The target is the siderophore-iron reductase FhuF from Alphaproteobacteria.

Target sequence: MIAALAPLFRGPLAPYAEALRLQADATARPGSDLTDPDFLTSQMTLFSRRFAQPERRAVASLWMKHHVSAVLTPVLAANLLLGRQMPVALEEIDVLPGPKGIAEALILPQDGTPVSRADPFARFSPLLEGHVAPLVKAVAKASGIAPKVLWSNVGNWFDGLTGEAEAMGAEGVGDARALLALERAPDGTRNPVFAAVRHTAEGRKRRVCCLRYLIPELDLCDTCPLPDPARP

Starting nanobody, numbered sequentially along the chain: QVQLQESGGGLVQPGGSLRLSCAASGFSLINQELRWYRQAPGEEREFVAFIGRLGAVTNYADSVKGRFTISRDNGKNTLYLQMNSLKPEDTAVYFCVAEDFLDIESWGQGTQVTVSS

The two are predicted to dock like this:
Amino acid sequence: MIAALAPLFRGPLAPYAEALRLQADATARPGSDLTDPDFLTSQMTLFSRRFAQPERRAVASLWMKHHVSAVLTPVLAANLLLGRQMPVALEEIDVLPGPKGIAEALILPQDGTPVSRADPFARFSPLLEGHVAPLVKAVAKASGIAPKVLWSNVGNWFDGLTGEAEAMGAEGVGDARALLALERAPDGTRNPVFAAVRHTAEGRKRRVCCLRYLIPELDLCDTCPLPDPARP
Amino acid sequence: QVQLQESGGGLVQPGGSLRLSCAASGFSLINQELRWYRQAPGEEREFVAFIGRLGAVTNYADSVKGRFTISRDNGKNTLYLQMNSLKPEDTAVYFCVAEDFLDIESWGQGTQVTVSS
Repeated sequence: MIAALAPLFRGPLAPYAEALRLQADATARPGSDLTDPDFLTSQMTLFSRRFAQPERRAVASLWMKHHVSAVLTPVLAANLLLGRQMPVALEEIDVLPGPKGIAEALILPQDGTPVSRADPFARFSPLLEGHVAPLVKAVAKASGIAPKVLWSNVGNWFDGLTGEAEAMGAEGVGDARALLALERAPDGTRNPVFAAVRHTAEGRKRRVCCLRYLIPELDLCDTCPLPDPARP
Repeated sequence: QVQLQESGGGLVQPGGSLRLSCAASGFSLINQELRWYRQAPGEEREFVAFIGRLGAVTNYADSVKGRFTISRDNGKNTLYLQMNSLKPEDTAVYFCVAEDFLDIESWGQGTQVTVSS
């Protein structure tokens, strides 16, 4: 557990206490290996063994969902709740691979710095541009999945945690909501998480389908954009 | 084997209270949004309550707002539903739902709640 993050891990985030570490581990890999085709494919292959009838794009979509949830949740929580930017750019970290193809932990070069408040993109750039963007590109190339599906997984996760942080009174919520509402980044490129989730009377609905239905043993996801009145 | 186990149902008078629990064994409820549903005899399953990954965001069906409270304890891998001011209309089998370690949507067997004088 990183000592600077101890306040995060006294409540519902306690299960994430070992997802971010400072201490080197001999079995860790460079974070840039997550963009190496051979390593990335090996990790998604390990992950795919959970399915009787894996499908390449659905596996990639679910892999990205699990990666983000497992090791980036405490990163976003530190940003929103503590105003602390964790140094998670792929070229700066090591990754500890888990036995089922999902990272067990990220090994960071230091314990974080104050977030940028210059604009919403600057606040979240080390997470979204330094970690998520290169991973989305590599996963899309390795699997043939459209990058927008992977970004929709990220946007759904980001929106959900923003809502949790808002209910907890976090100072970072304004910047997070602004990010989700801005169509373009300051450099003029499209914001890949723009309007990722609609908030309806039936609940949150993601704009882009996660493709998990391509694995026959799975149902539609909880935020599926297709009509399903049984779920919010 | 993996399973969800609901408990805490029973027979209660109108205006009474019950606390339902849903415990997962063999897989984790952490990292996912969780829901309670109910189904009365001869009716379709209906949404009751929603809770976010961290337990801070909650939503309720209009019919239960102000009377029911969903909660979770990620440390105990358990979901709860506190039901107060119970009415005969609340009579149903109550289910929790979550994804198991295979990403398959799993439902418990349900727990019966009967509100009758």

Every structure and binding outcome here is computed, and nothing has been measured.

Problem: The starting nanobody is our first template, meaning the best design so far. Does N31->H + L54->T + F101->L help or hurt?

Solution: It is predicted to hurt badly. In the template, N31 hydrogen-bonds to target Y16, L54 nestles among target P12, L13, L161, E164 and M168, and the F101 backbone bonds to target R50. The variant cannot be placed reliably, so we cannot assign blame, and the template stays.

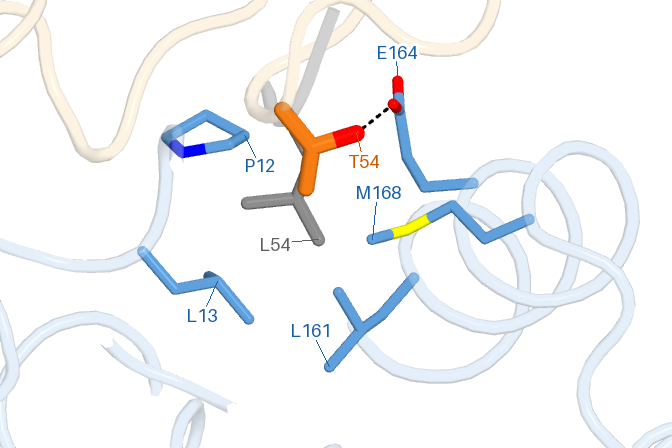
L54->T among target P12, L13, L161, E164 and M168, with the old side chain gray, the new one orange and target residues blue. In every panel, a dashed line is a polar contact in that particular model; the text follows the consensus of the predictions, so the two can differ.

Problem: Would the nanobody bind better or worse after V57->F + L102->Y?

Solution: Better, by prediction. In CDR2, F57 keeps valine's contacts with target G163 and E164. In CDR3, Y102 reaches target F51 as well as R50, while binder F101 settles against target F47 and moves its backbone hydrogen bond from target R50 to H66. The added aromatic packing may outweigh the salt bridge lost between binder D103 and target R50. Both substitutions enter the template.

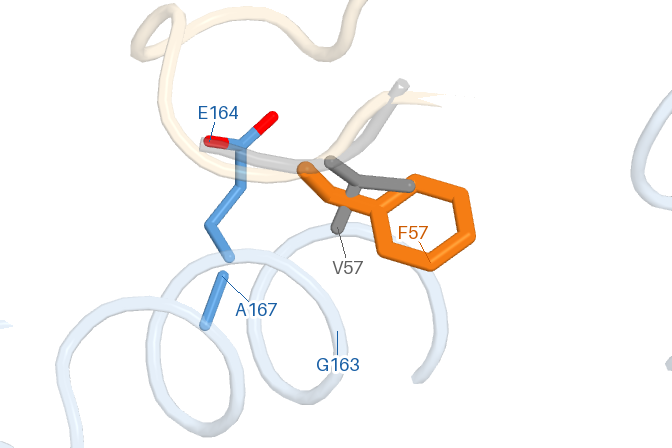
V57->F beside target G163, E164 and A167.

Problem: Does Y102->L + D103->G improve, impair or maintain binding?

Solution: It is expected to impair binding severely. Binder Y102 lies against target R50 and F51, and binder D103 forms a salt bridge with target K65 and a hydrogen bond with H66. No dependable pose emerges for the variant. Since the starting design accommodates L102, the likelier cause is glycine, which empties a site and loosens the loop. We keep the template.

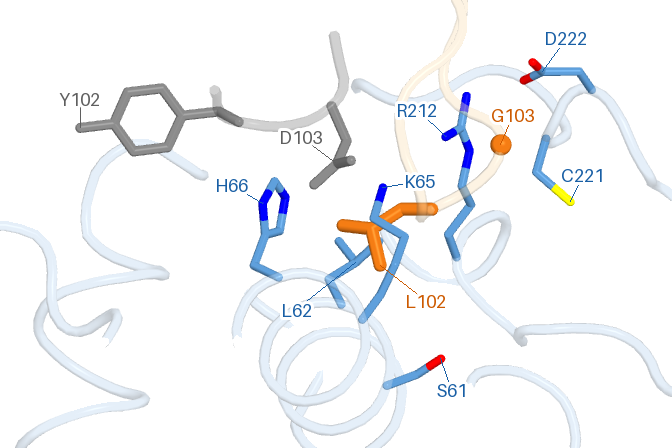
Y102->L + D103->G laid onto the template's pose, near target L62, K65, H66 and R212.

Problem: Consider E33->D + E105->Y. Is it worth making?

Solution: Probably not; binding is predicted to fall. In CDR1, E33 forms a salt bridge with target R204, whereas the shorter D33 loses it and sits near the acidic target E164 and D222. Binder Y105 replaces a repulsion from target D219 with packing and bonds to the D222 backbone, apparently without making up the loss. Neither substitution is kept.

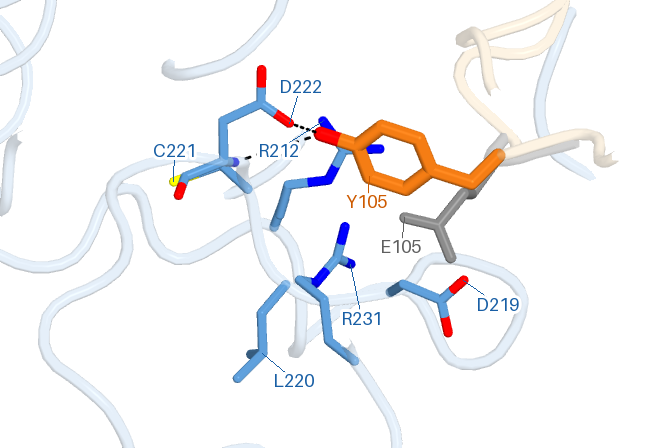
E105->Y near target R212, D219, D222 and R231.

Problem: If we introduce R53->S + L54->E, does binding go down?

Solution: Yes, predicted binding drops sharply. Both template residues bond to target E164 through the backbone, and the variant has no trustworthy pose to compare. Plausibly, glutamate is costly in leucine's largely hydrophobic pocket, especially beside the negative E164. The template stands.

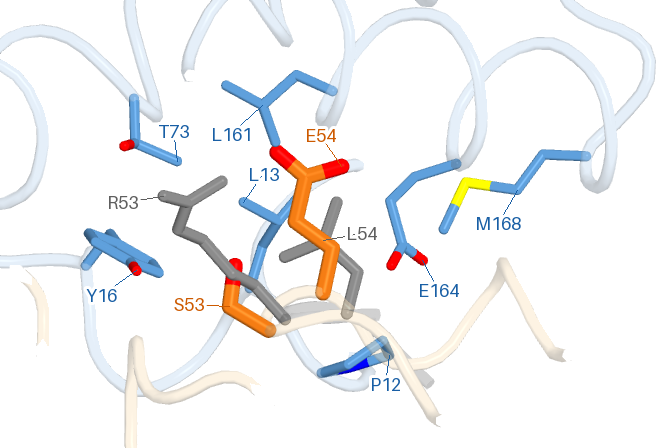
R53->S + L54->E laid onto the template's pose, near target L13, L161, E164 and M168.

Problem: Does R35->E + F57->I + I104->N help or hurt?

Solution: It hurts predicted binding greatly. In CDR1, the salt bridge from R35 to target D222 becomes a meeting of like charges. In CDR3, N104 only grazes target L218, where isoleucine packs. Binder I57 preserves the contacts of F57, so the other two substitutions look more suspect. All are discarded.

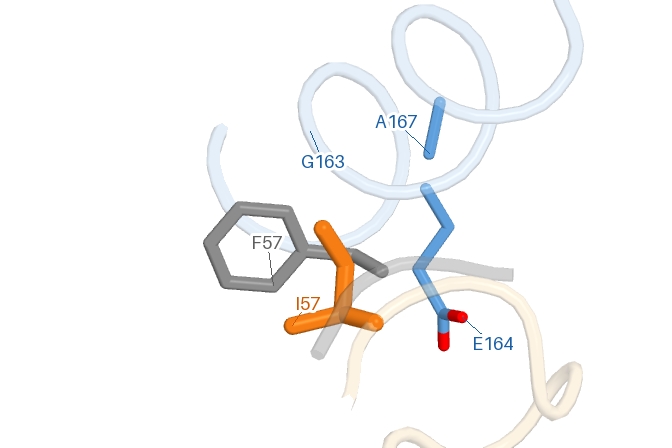
F57->I beside target G163, E164 and A167.

Problem: Would binding be better or worse after R53->V + F101->Y?

Solution: Worse, according to the prediction. Binder V53 retains the backbone bond to target E164. Binder Y101, however, loses phenylalanine's packing against target F47, K100 and I102, and its neighbor Y102 leaves target F51. The extra hydroxyl may fit that site poorly, although this trial does not isolate it. The template is unchanged.

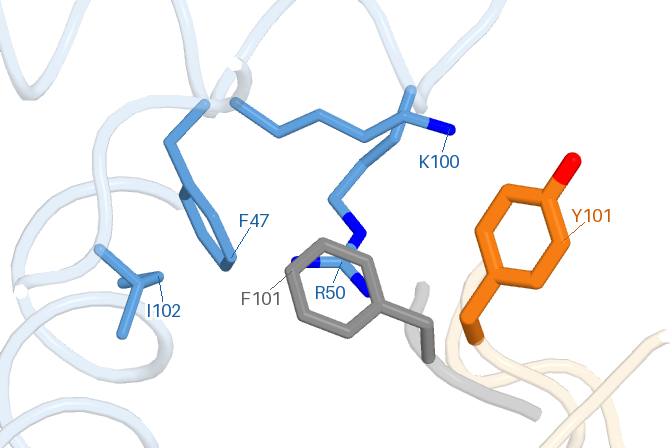
F101->Y with target F47, R50, K100 and I102.

Problem: Is A56->I + I104->V likely to improve, impair or maintain binding?

Solution: A large impairment is predicted. In CDR2, I56 still touches target M168 and trades alanine's packing against E164 for P12 and A167. Binder V104 still meets target L218. Elsewhere, binder F101 loses target F47 and H66, but the contacts do not readily explain so large a fall. We keep neither substitution.

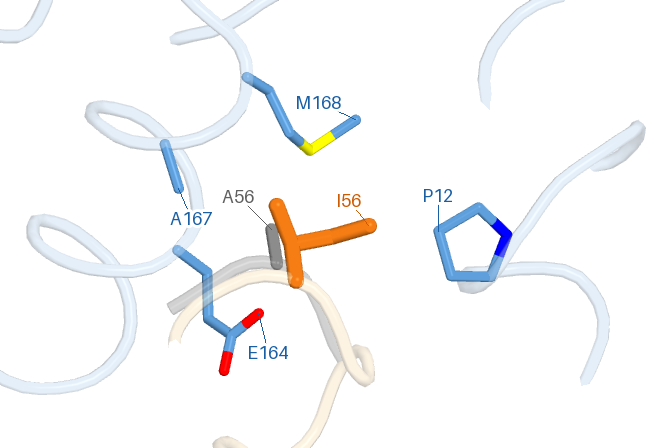
A56->I among target P12, E164, A167 and M168.

Problem: What about D103->T + I104->M, is that worthwhile?

Solution: Probably not, as binding is predicted to fall steeply. Binder D103 sits among target L62, K65, H66 and L218, but T103 lies against E217 instead. Binder residue 104 moves from target L218 to D219. The pose shifts, and binder E99 loses its salt bridge to target R212, suggesting that CDR3 has lost an anchor. The template remains.

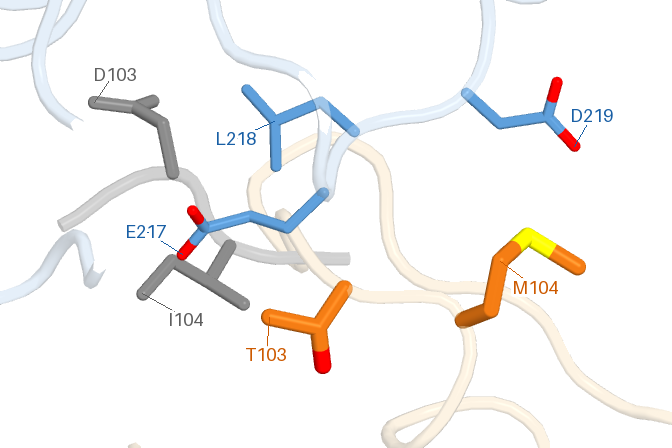
D103->T + I104->M near target E217, L218 and D219, with the template laid onto the variant's pose.

Problem: So if we make F57->H + Y102->W, does binding go down?

Solution: No, it is predicted to go up. Binder H57 holds the same contacts with target G163 and E164. Binder W102 keeps target R50 and F51, adds F47 and K100, and hydrogen-bonds to the F47 backbone. Tryptophan's broad ring and NH donor offer a plausible explanation, though histidine may contribute. Both join the template.

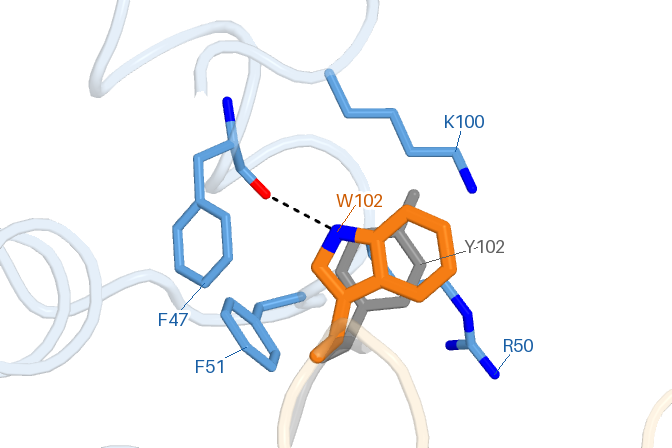
Y102->W with target F47, R50, F51 and K100.

Problem: Does I30->V + R53->Y + D103->F help or hurt?

Solution: It is predicted to help. In CDR1, V30 still rests on target P15 and Y16. Binder Y53 removes a positive charge near target R204 and lies against G160. Binder F103 gives up aspartate's salt bridge and hydrogen bond but packs among target F47, L62, K65, H66 and R212. Lysine and arginine have long carbon stems, so filling this site may serve as well as pairing charges. All three are carried forward.

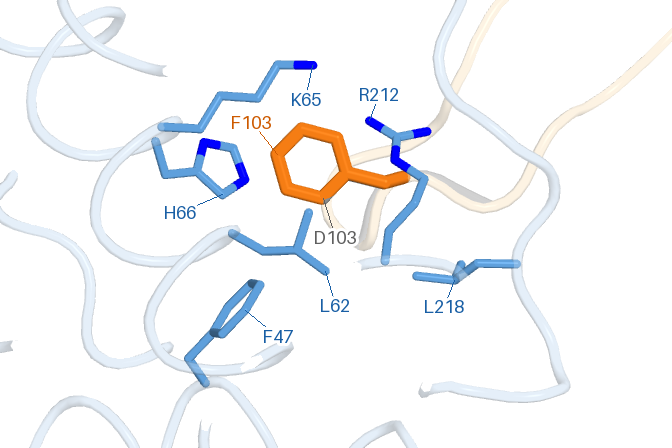
D103->F among target F47, L62, K65, H66 and R212.

Problem: Would the nanobody bind better or worse with V30->A + L54->V + G55->P?

Solution: Far worse, in the prediction. In the template, V30 touches target P15 and Y16, while L54 and G55 make backbone bonds to target E164. The variant's placement is uncertain. Smaller side chains probably sacrifice packing, and proline restricts the turn and has no backbone NH to donate. None is adopted.

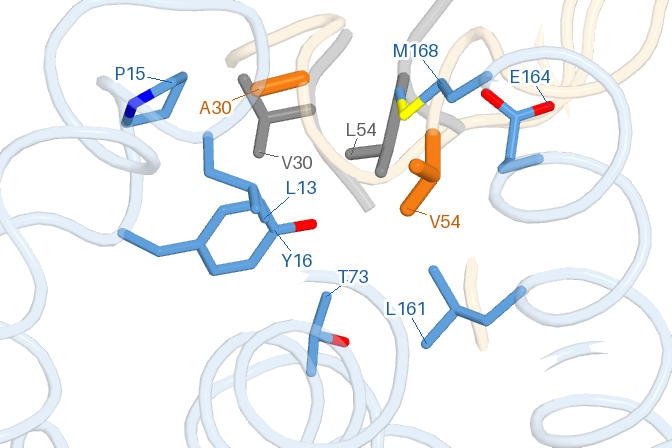
V30->A + L54->V laid onto the template's pose, near target L13, P15, Y16 and L161.

Problem: Should L54->G + W102->E improve, impair or maintain binding?

Solution: It is expected to impair binding heavily. The pair removes both the leucine lodged by target L13, L161 and M168 and the ring lying against target F47 and F51. With no convincing pose for the variant, lost hydrophobic packing in both loops is only an inference. The template stays.

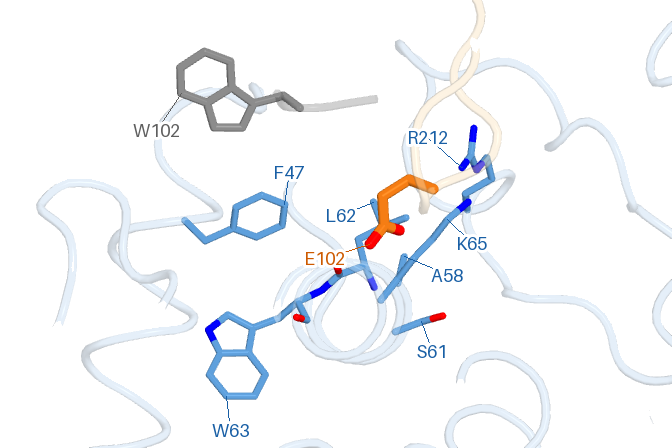
W102->E laid onto the template's pose, near target F47, L62, K65 and R212.

Problem: Is R35->K + G52->D worth making?

Solution: Probably not; a large loss of binding is predicted. The nanobody docks differently: its residue 35 pairs with target E183 instead of D222, and D52 meets target R207. Template G52 just brushes target E164, so aspartate there might bring crowding and repulsion, though lysine may also be a poor stand-in for R35. We retain the template.

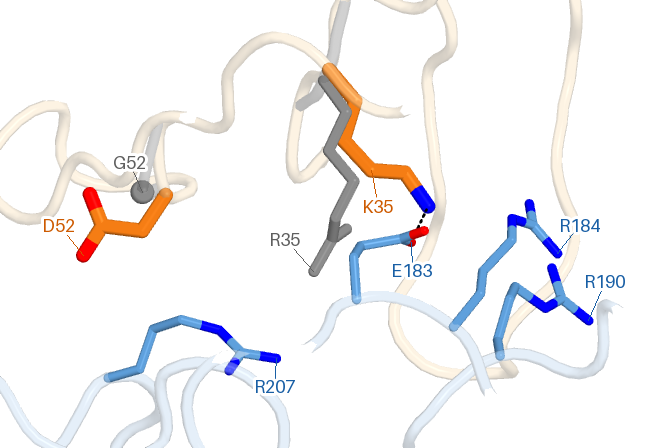
R35->K + G52->D near target E183, R184 and R207, with the template laid onto the variant's pose.

Problem: If we introduce L54->W + I104->W, does binding drop?

Solution: Yes, computed binding drops a long way. Binder W54 keeps leucine's partners and adds target A77, L81 and A165, while binder W104 keeps target L218 and exchanges R50 for E217. Yet the pose shifts, separating binder E99 from target R212 and binder F101 from target F47. The added bulk seems to disturb the wider fit, and neither substitution is kept.

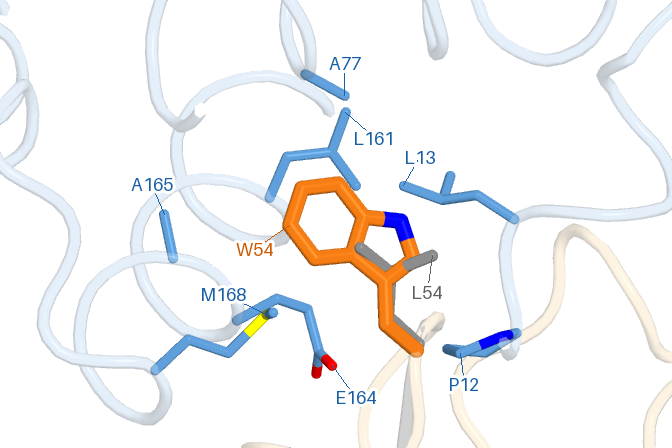
L54->W among target L13, A77, L161, A165 and M168.

Problem: Does Y53->R + F101->L help or hurt?

Solution: It is predicted to hurt a great deal. Binder R53 exchanges packing against target G160 for a backbone bond to E164. Binder L101 finds no lasting partner, whereas phenylalanine touches target F47, H66, K100 and I102. Binder F103 also loses target F47 and R212, which suggests that the CDR3 rings support one another. The template stands.

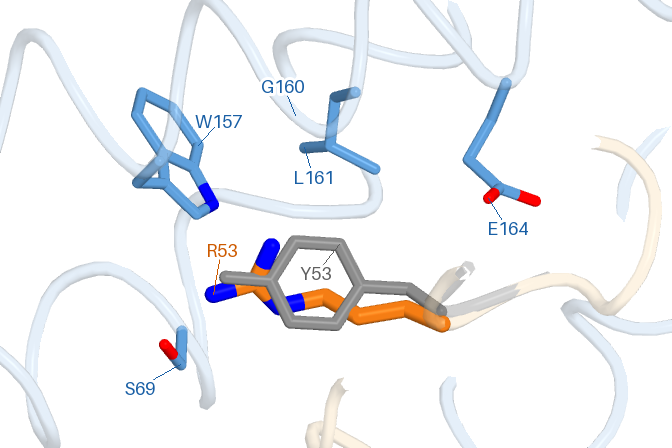
Y53->R near target W157, G160, L161 and E164.

The best design overall carries I30->V + R53->Y + V57->H + L102->W + D103->F. It is predicted to bind far better than the start, and its interface is modelled with confidence.

Final sequence: QVQLQESGGGLVQPGGSLRLSCAASGFSLVNQELRWYRQAPGEEREFVAFIGYLGAHTNYADSVKGRFTISRDNGKNTLYLQMNSLKPEDTAVYFCVAEDFWFIESWGQGTQVTVSS

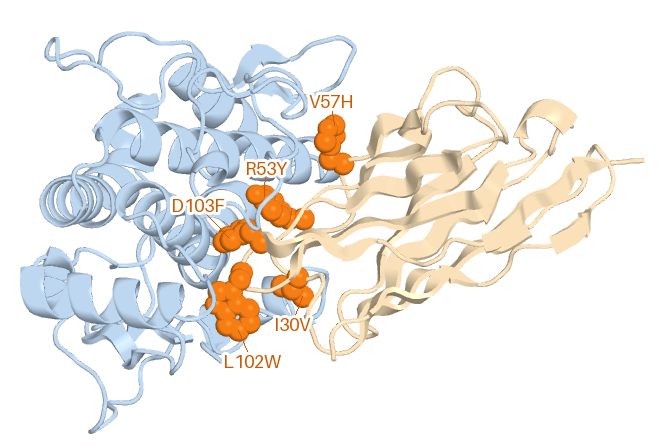
The whole final complex, with the target pale blue, the binder pale orange and side chains that differ from the start as orange spheres.

What, then, does FhuF want from a binder? Because substitutions come in groups here, preferences at single positions are inferences. The predictions favor an aromatic CDR3, with F101, W102 and F103 gathered around target F47 and reaching F51, L62 and H66, and with binder I104 against target L218. In CDR2 they favor leucine at 54 in the pocket by target L13, L161 and M168, small residues at 52, 55 and 56, and backbone hydrogen bonds to target E164. Rings are accommodated at binder positions 53 and 57.

Around this core, the favored designs keep binder V30 or I30 against target P15 and binder N31 bonded to target Y16, and pair binder E33, R35 and E99 with target R204, D222 and R212, respectively. The predictions argue against shrinking, charging or enlarging binder L54, replacing F101 with leucine or tyrosine, putting glycine or threonine at 103, and adding acidic side chains near target E164 or D222.